Scientist: What surface does the antibody cover on this target, a DUF6894 family protein from Phenylobacterium?

Colleague: A long loop rich in charged residues, a neighboring helical face, and hydrophobic side chains between them. All structures and binding effects here are modeled estimates, untested by experiment.

Scientist: The target sequence is: MPRYFFHGRDGRTFKDDEGTELPDDASARIEAARVLGQLVNEWPSQAWEDDPFQITVTDETGLTVFVLDLAAIAYGVKPPIEPPPAEGSDSPKRGDPP

The starting Fv, numbered sequentially along each chain, is: VH: QVQLQESGPGLVKPSETLSLTCTVSGGSISSSNYTWGWIRQPPGKGLEWIGSIFYNGNTNYNPSLKSRVTISVDTSKNQFSLKMNSMTAADTAVYYCARGRSSINVPSFAPLRAYFDYWGQGTLVTVSS VL: QSALTQPPSVSGAPGQRVAISCTGSSANIGKRGFVHWYQQLPRTAPKLLIYGNSNRASGVPDRFSGSQSGTSASLVITGLQPEDEADYFCQSFDRSLKTLVFGTGTKVTVL

Modelled complex:
Amino acid sequence: MPRYFFHGRDGRTFKDDEGTELPDDASARIEAARVLGQLVNEWPSQAWEDDPFQITVTDETGLTVFVLDLAAIAYGVKPPIEPPPAEGSDSPKRGDPP
Amino acid sequence: QVQLQESGPGLVKPSETLSLTCTVSGGSISSSNYTWGWIRQPPGKGLEWIGSIFYNGNTNYNPSLKSRVTISVDTSKNQFSLKMNSMTAADTAVYYCARGRSSINVPSFAPLRAYFDYWGQGTLVTVSS
Amino acid sequence: QSALTQPPSVSGAPGQRVAISCTGSSANIGKRGFVHWYQQLPRTAPKLLIYGNSNRASGVPDRFSGSQSGTSASLVITGLQPEDEADYFCQSFDRSLKTLVFGTGTKVTVL
């Protein structure tokens, strides 16, 4: 069976030096999703920090097979009100939220 | 209620291989919810994790012991086993088998959250010529 | 040096409160680390008391409680009883050593 290495990042880095034997890439994707779900359930607030959850899976040769990355996007974050430029100013700030 | 019982020789000669078996009763070793671990304690000292195994054969090992340790599972006998090569006097200890749990129940991540909720009574292994 | 350090002993009279510290690092107990606690009576196997920082194992009295803050954890025994006289070990995972680590152990003496 192929061996997959599941490297985690949940605010701290974890490198998997032992690996897990699984039948195929599809099985590895399911296991990575299962781990991500468990991490979110333990620490839901981490999903909203700058360094949320990520799992990188490599094969026996060290090549990356896939990355599973959690993204959480908040809308309606208001930028600081940018004053009108001083007369003659054309250096806008990046004030609009994403 | 699950019970665990270690079996094997109590005396091992230096340089030889320790072989221990843990028999599980009152529960199934085939459950995907648990891991099965070996922990040792030198007389009068603290505990050292040796390694753990899942029902499907995936293992986690203490890196300091990994080169001489093999853990295996026999689901048909409801047993798991420890082999440790090249025994020395420093390996004299009480050896425990234990049932492990983890909130992250995938083999590669299980150690990050692992704990042991049921333990065998332990078996003293003395390494002496 | 042990990755998890505990005081060698603590003592208290029956009915009193004792606390056992477990001092680790950012590699083990630190930010979002999990700590588990075991009781070991003389010449017996360890018994799980607390898992996941603060959850009592089945059958463990509520006078035992656990907590974690920063790189340290604490086991508190309130209403200390003579049968609480034992050795107590914390346990976590160390990301640098890549192994489960047990604390140095604390003997609780009931006066």
């Amino acid at each position: 069976m192929p061996r997959y290495f599941f490297h985690g990042r949940d605010g701290r880095t974890f490198k998997d030096d032992e690996g897990t034997e699984l039948p195929d890439d599809a099985s590895a994707r399911i296991e990575a999703a299962r781990v991500l779900g468990q991490l979110v359930n333990e620490w839901p607030s981490q999903a909203w920090e700058d360094d949320p959850f990520q799992i990188t899976v490599t094969d026996e040769t060290g090549l990356t097979v896939f990355v599973l990355d959690l993204a959480a996007i908040a809308y309606g974050v208001k930028p600081p009100i940018e004053p009108p430029p001083a007369e003659g100013s054309d250096s806008p700030k990046r004030g609009d939220p994403p | 209620q699950v019970q665990l019982q270690e079996s094997g020789p109590g005396l091992v000669k230096p340089s030889e291989t320790l072989s221990l078996t843990c028999t599980v009763s009152g529960g199934s070793i085939s459950s995907s919810n648990y891991t099965w671990g070996w922990i040792r304690q030198p007389p009068g000292k603290g505990l050292e994790w040796i390694g753990s195994i899942f029902y499907n054969g995936n293992t986690n090992y203490n890196p300091s012991l990994k080169s001489r340790v093999t853990i295996s599972v026999d689901t048909s006998k409801n047993q798991f086993s420890l082999k440790m090569n090249s025994m020395t006097a420093a390996d004299t200890a009480v050896y425990y088998c234990a049932r492990g749990r983890s909130s992250i129940n995938v083999p590669s991540f299980a150690p990050l959250r692992a704990y042991f909720d049921y333990w065998g009574q332990g078996t003293l292994v003395t390494v002496s010529s | 040096q042990s990755a998890l350090t505990q005081p060698p002993s603590v003592s208290g009279a029956p009915g009193q409160r004792v606390a056992i510290s477990c001092t680790g690092s950012s590699a083990n107990i630190g930010k979002r680390g999990f700590v588990h606690w075991y009781q070991q009576l003389p010449r017996t196997a360890p018994k799980l008391l607390i898992y996941g920082n603060s959850n009592r194992a089945s059958g463990v009295p509520d006078r035992f409680s656990g907590s974690q803050s920063g790189t340290s954890a604490s086991l508190v025994i309130t209403g200390l009883q003579p049968e609480d006289e034992a050795d107590y070990f914390c346990q976590s995972f160390d990301r640098s050593l890549k192994t489960l680590v047990f604390g140095t152990g604390t003997k609780v003496t009931v006066l």

The first round changes heavy-chain Thr59 to Ser and Tyr61 to His. What happens?

Colleague: Both sit in CDR-H2, where Thr59 grazes target Glu18 and Tyr61 hydrogen-bonds to it through the backbone. Predicted affinity increases, and this becomes the incumbent. His61 keeps that bond and adds side-chain bonding and packing, while Ser59 still grazes and heavy-chain Asn60 loses its Glu18 bond. Histidine's fit to the carboxylate may explain the gain, though neither mutation is isolated.

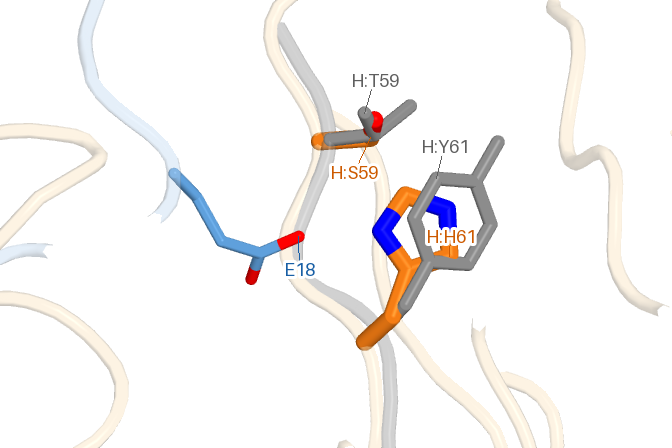
Heavy-chain Tyr61 to His and Thr59 to Ser near target Glu18, with old side chains gray, new ones orange and target residues blue. Dashes in these pictures mark polar contacts in a single prediction; some don't hold up in repeat predictions, and the text doesn't count them.

Scientist: What about heavy-chain Asn58 to Gly and Ser108 to Phe, with light-chain Phe93 to Met?

Colleague: Asn58 touches target Thr20 and Glu21; Ser108, in CDR-H3, hydrogen-bonds to target Asp16 and Thr20; Phe93 lies against target Phe14. Predicted affinity falls sharply. No reliable bound structure emerges, so explanations are guesses, but phenylalanine cannot supply serine's hydroxyl bonds.

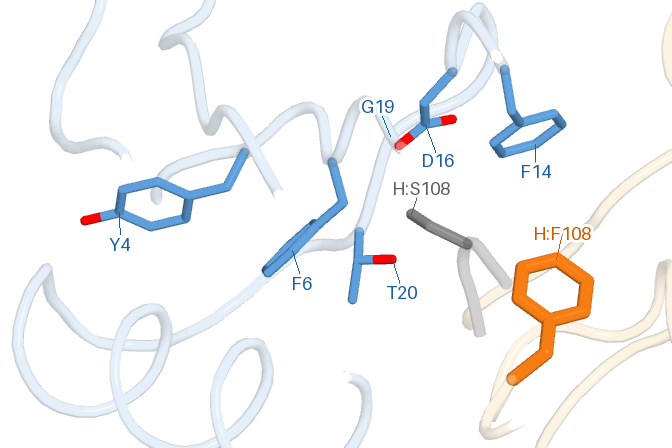
Heavy-chain Ser108 to Phe, overlaid on the incumbent's pose, near target Phe6, Asp16 and Thr20.

Scientist: And heavy-chain His61 to Tyr with Arg101 to Glu?

Colleague: His61 holds target Glu18, while Arg101 in CDR-H3 makes no lasting contact. The variant badly underperforms in silico, with no dependable placement. Losing histidine's bond may contribute, but the starting design has tyrosine too, so contacts don't explain so large a drop.

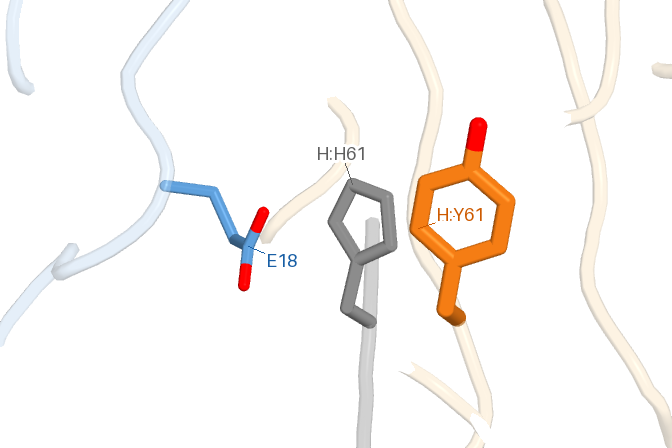
Heavy-chain His61 to Tyr beside target Glu18.

Scientist: Next, heavy-chain Ser59 to Thr, Leu112 to His and Arg113 to His?

Colleague: Ser59 brushes target Glu18. In CDR-H3, Leu112 rests on target Phe14 and Arg113 salt-bridges target Glu42. Predicted affinity is much lower, and the binding mode is unresolved. Histidine, shorter than arginine and mostly neutral, probably cannot maintain the bridge.

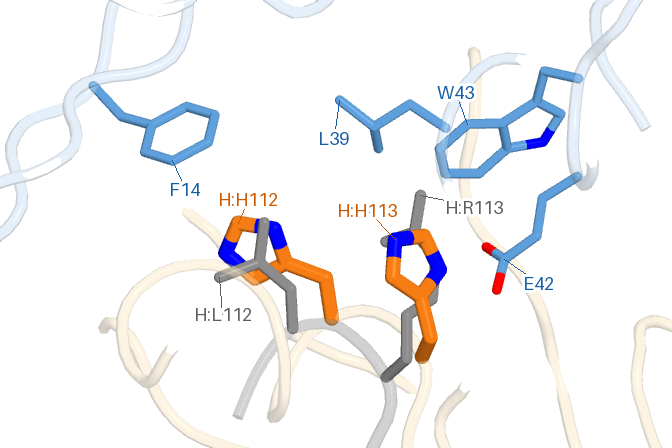
Heavy-chain Arg113 to His and Leu112 to His near target Phe14 and Glu42.

Scientist: Heavy-chain Ser103 to Pro, with light-chain Phe34 to Leu and Arg95 to Lys?

Colleague: Ser103 hydrogen-bonds to target Gln38 and Glu42, which Phe34 also touches. Arg95, in CDR-L3, engages target Asp10 and Arg12. Predicted affinity decreases steeply, leaving no trustworthy pose. Lysine preserves charge but may miss arginine's wider bonding network.

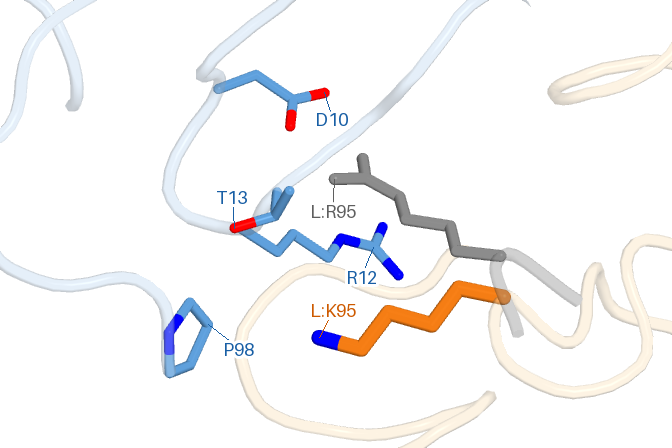
Light-chain Arg95 to Lys near target Asp10 and Arg12.

Scientist: Suppose heavy-chain Ser103 goes to Gln, light-chain Phe34 to Met and light-chain Lys98 to Asn?

Colleague: The first two meet target Glu42, and Lys98 salt-bridges target Asp17 and bonds to the target's Lys15 backbone. This underperforms heavily in silico. The geometry is uncertain, but neutral asparagine cannot form that salt bridge.

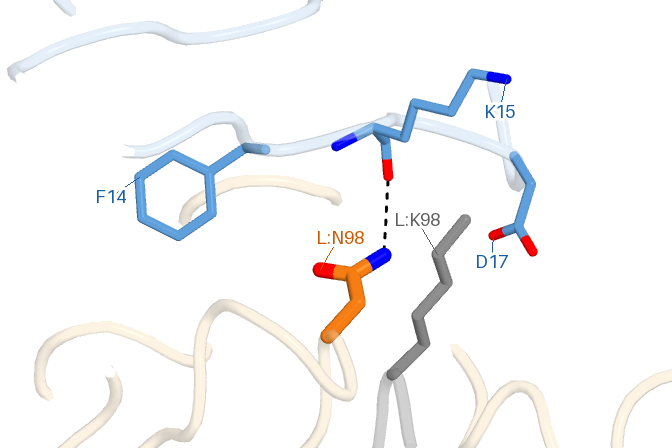
Light-chain Lys98 to Asn near target Lys15 and Asp17.

Scientist: How do heavy-chain Asn58 to Phe and Ser59 to Asn fare with light-chain Phe34 to Gly?

Colleague: Asn58 bonds to the target's Glu21 backbone, Ser59 skims target Glu18, and Phe34 covers target Glu42. Predicted affinity is far lower, without a settled pose. Removing both an amide bond partner and an aromatic packing surface could be responsible.

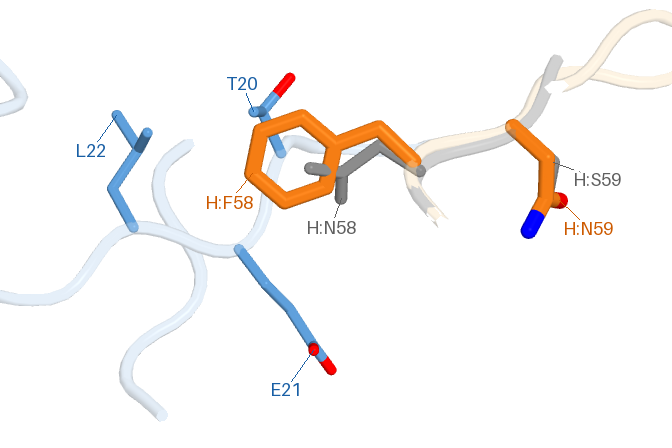
Heavy-chain Asn58 to Phe and Ser59 to Asn, overlaid on the incumbent's pose, near target Thr20 and Glu21.

Scientist: Heavy-chain Ser59 to Asp and light-chain Ala27 to Glu?

Colleague: These only graze target Glu18 and Arg12, respectively. Predicted affinity drops greatly, and the complex is poorly defined. Such light contacts explain little, though the acidic target may repel added carboxylates this close.

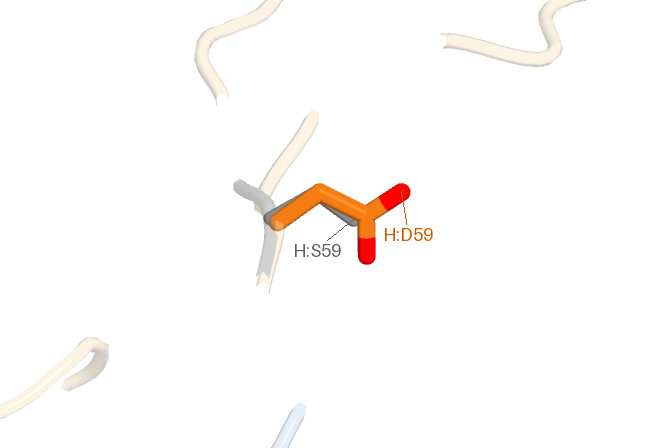
Heavy-chain Ser59 to Asp, overlaid on the incumbent's pose, with no target residue near enough to draw.

Scientist: Heavy-chain Ser59 to Tyr and Ile104 to Pro?

Colleague: Ser59 is at the edge by target Glu18, while Ile104 leans on the target helix at Val35 and Gln38. A large decrease in predicted affinity follows, with no clear pose. Proline might distort CDR-H3 and give up that packing.

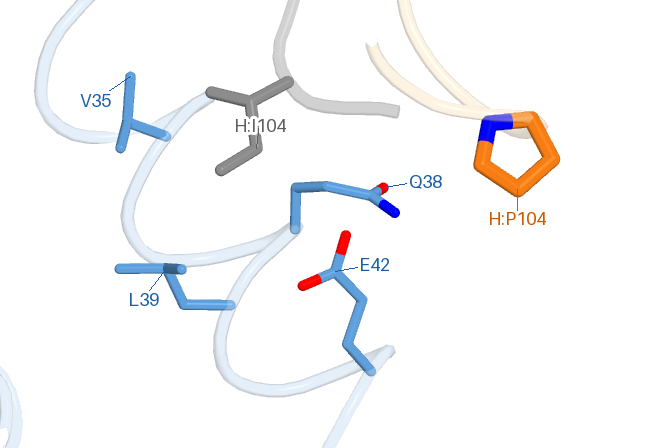
Heavy-chain Ile104 to Pro, overlaid on the incumbent's pose, near target Val35 and Gln38.

Scientist: What of heavy-chain Asn58 to Ser, His61 to Tyr and Arg113 to Leu?

Colleague: The originals bond to target Glu21, Glu18 and Glu42, respectively. The trio strongly underperforms in silico and cannot be placed reliably. Three polar anchors may weaken at once, with leucine offering Glu42 no countercharge.

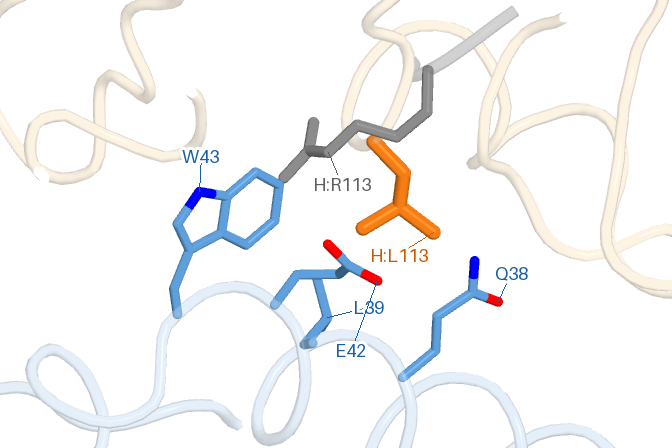
Heavy-chain Arg113 to Leu near target Leu39, Glu42 and Trp43.

Scientist: Heavy-chain Ser108 to Lys, plus light-chain Lys31 to Arg and Arg32 to Tyr?

Colleague: Ser108 bonds to target Asp16 and Thr20. In CDR-L1, Lys31 brushes target Gly11, and Arg32 contacts target Trp43 and Gln46. Predicted affinity is markedly lower, with the arrangement undetermined. Lysine could complement Asp16 in charge yet be too long for serine's space.

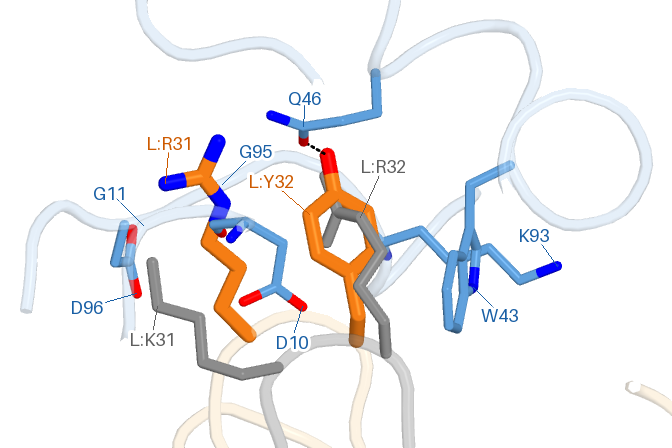
Light-chain Arg32 to Tyr and Lys31 to Arg near target Gly11, Trp43 and Gln46.

Scientist: And light-chain Arg32 to Val, Phe93 to Leu and Arg95 to His?

Colleague: Arg32 lies against target Trp43, Phe93 against target Phe14, and Arg95 pairs with target Asp10. Predicted affinity plunges, and no convincing pose appears. Losing two positive charges beside an acidic surface is a plausible cause.

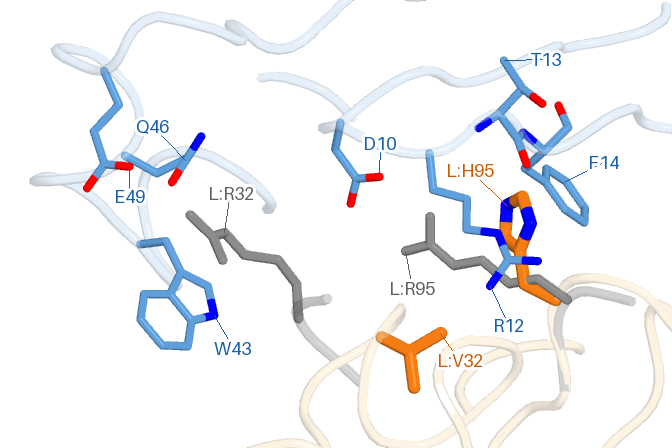
Light-chain Arg95 to His and Arg32 to Val, overlaid on the incumbent's pose, near target Asp10, Arg12 and Trp43.

Scientist: Heavy-chain His61 to Tyr, Pro107 to Ile and Arg113 to His?

Colleague: These touch target Glu18, Thr20 and Glu42, respectively. Again predicted affinity is much lower, and placement is unreliable. Every Arg113 replacement accompanies such a drop, suggesting its salt bridge matters, though it never changes alone.

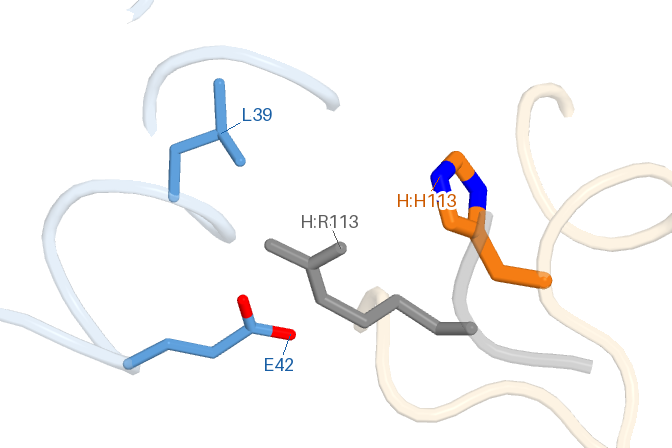
Heavy-chain Arg113 to His, overlaid on the incumbent's pose, near target Leu39 and Glu42.

Scientist: Heavy-chain Ser108 to Trp and Phe109 to Trp?

Colleague: Ser108 sits against target Phe6, and Phe109 nestles among target Phe6, Gly8, Phe14 and Val35. The pair underperforms by a wide margin in silico. No firm pose results; two indole rings probably overfill this space.

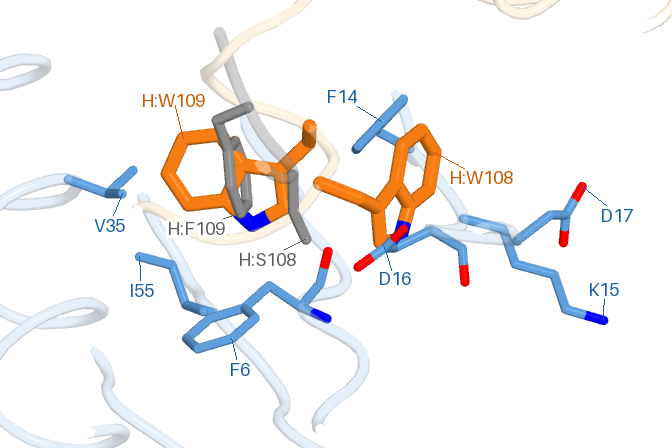
Heavy-chain Phe109 to Trp and Ser108 to Trp, overlaid on the incumbent's pose, near target Phe6, Phe14 and Val35.

Scientist: Heavy-chain Pro107 to Ile and Ser108 to Asn?

Colleague: Both meet target Thr20, and Ser108 also bonds to target Asp16. Predicted affinity decreases substantially, with the docking unclear. Even asparagine may be too large here, or the loop may need proline's rigidity.

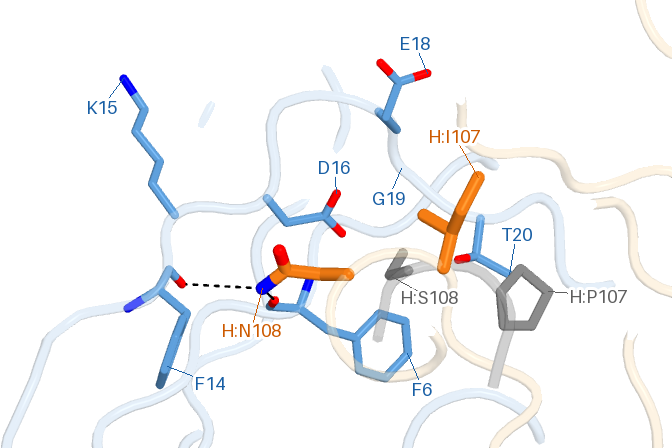
Heavy-chain Ser108 to Asn and Pro107 to Ile near target Asp16 and Thr20.

Scientist: Heavy-chain Val106 to Asp and Ser108 to Tyr?

Colleague: Val106 rests on target Glu31 and Val35, and Ser108 bonds to target Asp16 and Thr20. Predicted affinity ends up far lower, with no credible pose. Aspartate likely suits neither an acidic nor a hydrophobic neighbor, and tyrosine again adds bulk.

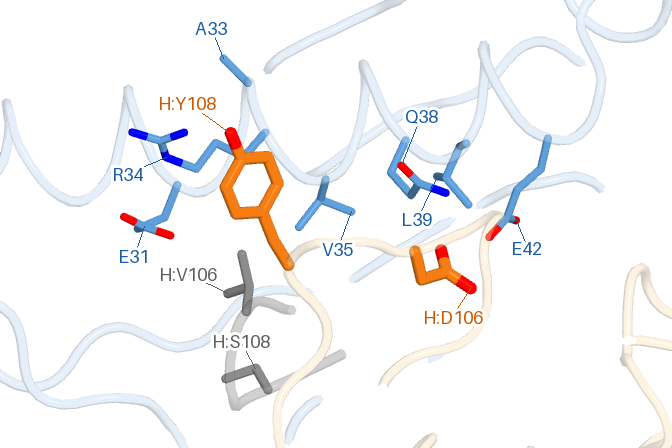
Heavy-chain Ser108 to Tyr and Val106 to Asp, overlaid on the incumbent's pose, near target Glu31 and Val35.

Scientist: Heavy-chain Arg101 to Glu and Phe109 to Leu, with light-chain Gly33 to Pro?

Colleague: Only Phe109 has steady contacts, with target Phe6, Gly8, Phe14 and Val35. This outperforms the incumbent in silico and replaces it. The pose shifts: Leu109 loses Gly8 but reaches target Ile55, Pro33 grazes target Trp43, and Glu101 has no stable contact. Heavy-chain Lys66 gains a bond to the target's Asp17 backbone, while heavy-chain Ser103 loses its bond to target Glu42. Leucine may fit the hydrophobic patch better, and proline may stiffen CDR-L1, but credit cannot be divided. Glu101, also present in round three, is evidently tolerable in this combination.

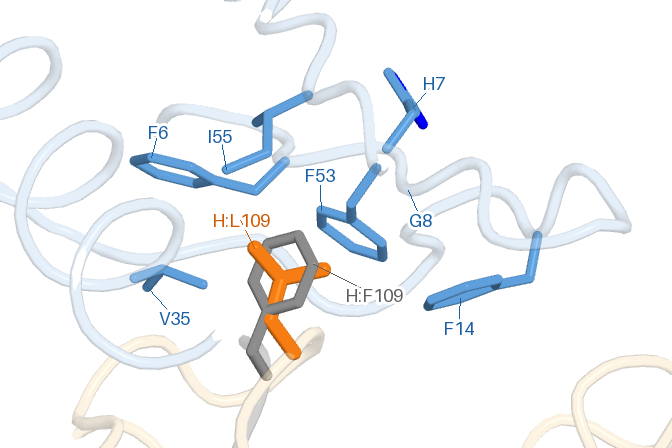
Heavy-chain Phe109 to Leu near target Phe6, Phe14, Val35 and Ile55.

Scientist: Which design is best overall?

Colleague: That one, carrying heavy-chain Ser59, His61, Glu101 and Leu109 with light-chain Pro33. Its predicted affinity is much higher than the starting design's, and its modeled interface is moderately confident.

Its sequence is: VH: QVQLQESGPGLVKPSETLSLTCTVSGGSISSSNYTWGWIRQPPGKGLEWIGSIFYNGNSNHNPSLKSRVTISVDTSKNQFSLKMNSMTAADTAVYYCARGESSINVPSLAPLRAYFDYWGQGTLVTVSS VL: QSALTQPPSVSGAPGQRVAISCTGSSANIGKRPFVHWYQQLPRTAPKLLIYGNSNRASGVPDRFSGSQSGTSASLVITGLQPEDEADYFCQSFDRSLKTLVFGTGTKVTVL

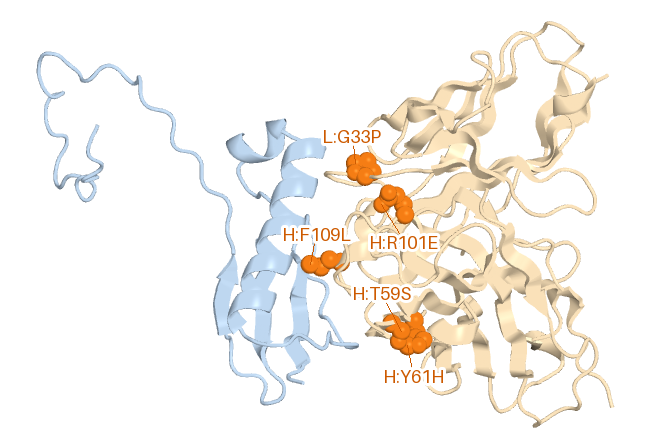
The final complex, with the target pale blue, the binder pale orange and side chains differing from the start as orange spheres.

Scientist: So what does this target want from a binder?

Colleague: The predictions favor a hydrophobic center ringed by partners for the target's acids. Heavy-chain Val106, Leu109 and Leu112, with light-chain Phe93, cover the patch around target Phe6, Phe14 and Val35. Heavy-chain Arg113 pairs with target Glu42, heavy-chain His61 and Lys66 with target Glu18, light-chain Arg32 and Arg95 with target Asp10, and light-chain Lys98 with target Asp17. Small, polar heavy-chain Ser108 suits target Asp16.

They disfavor enlarging that serine, crowding the center, stripping those positive charges, or placing acids against target acids. Since mutations always come in groups, each single-position preference remains an inference.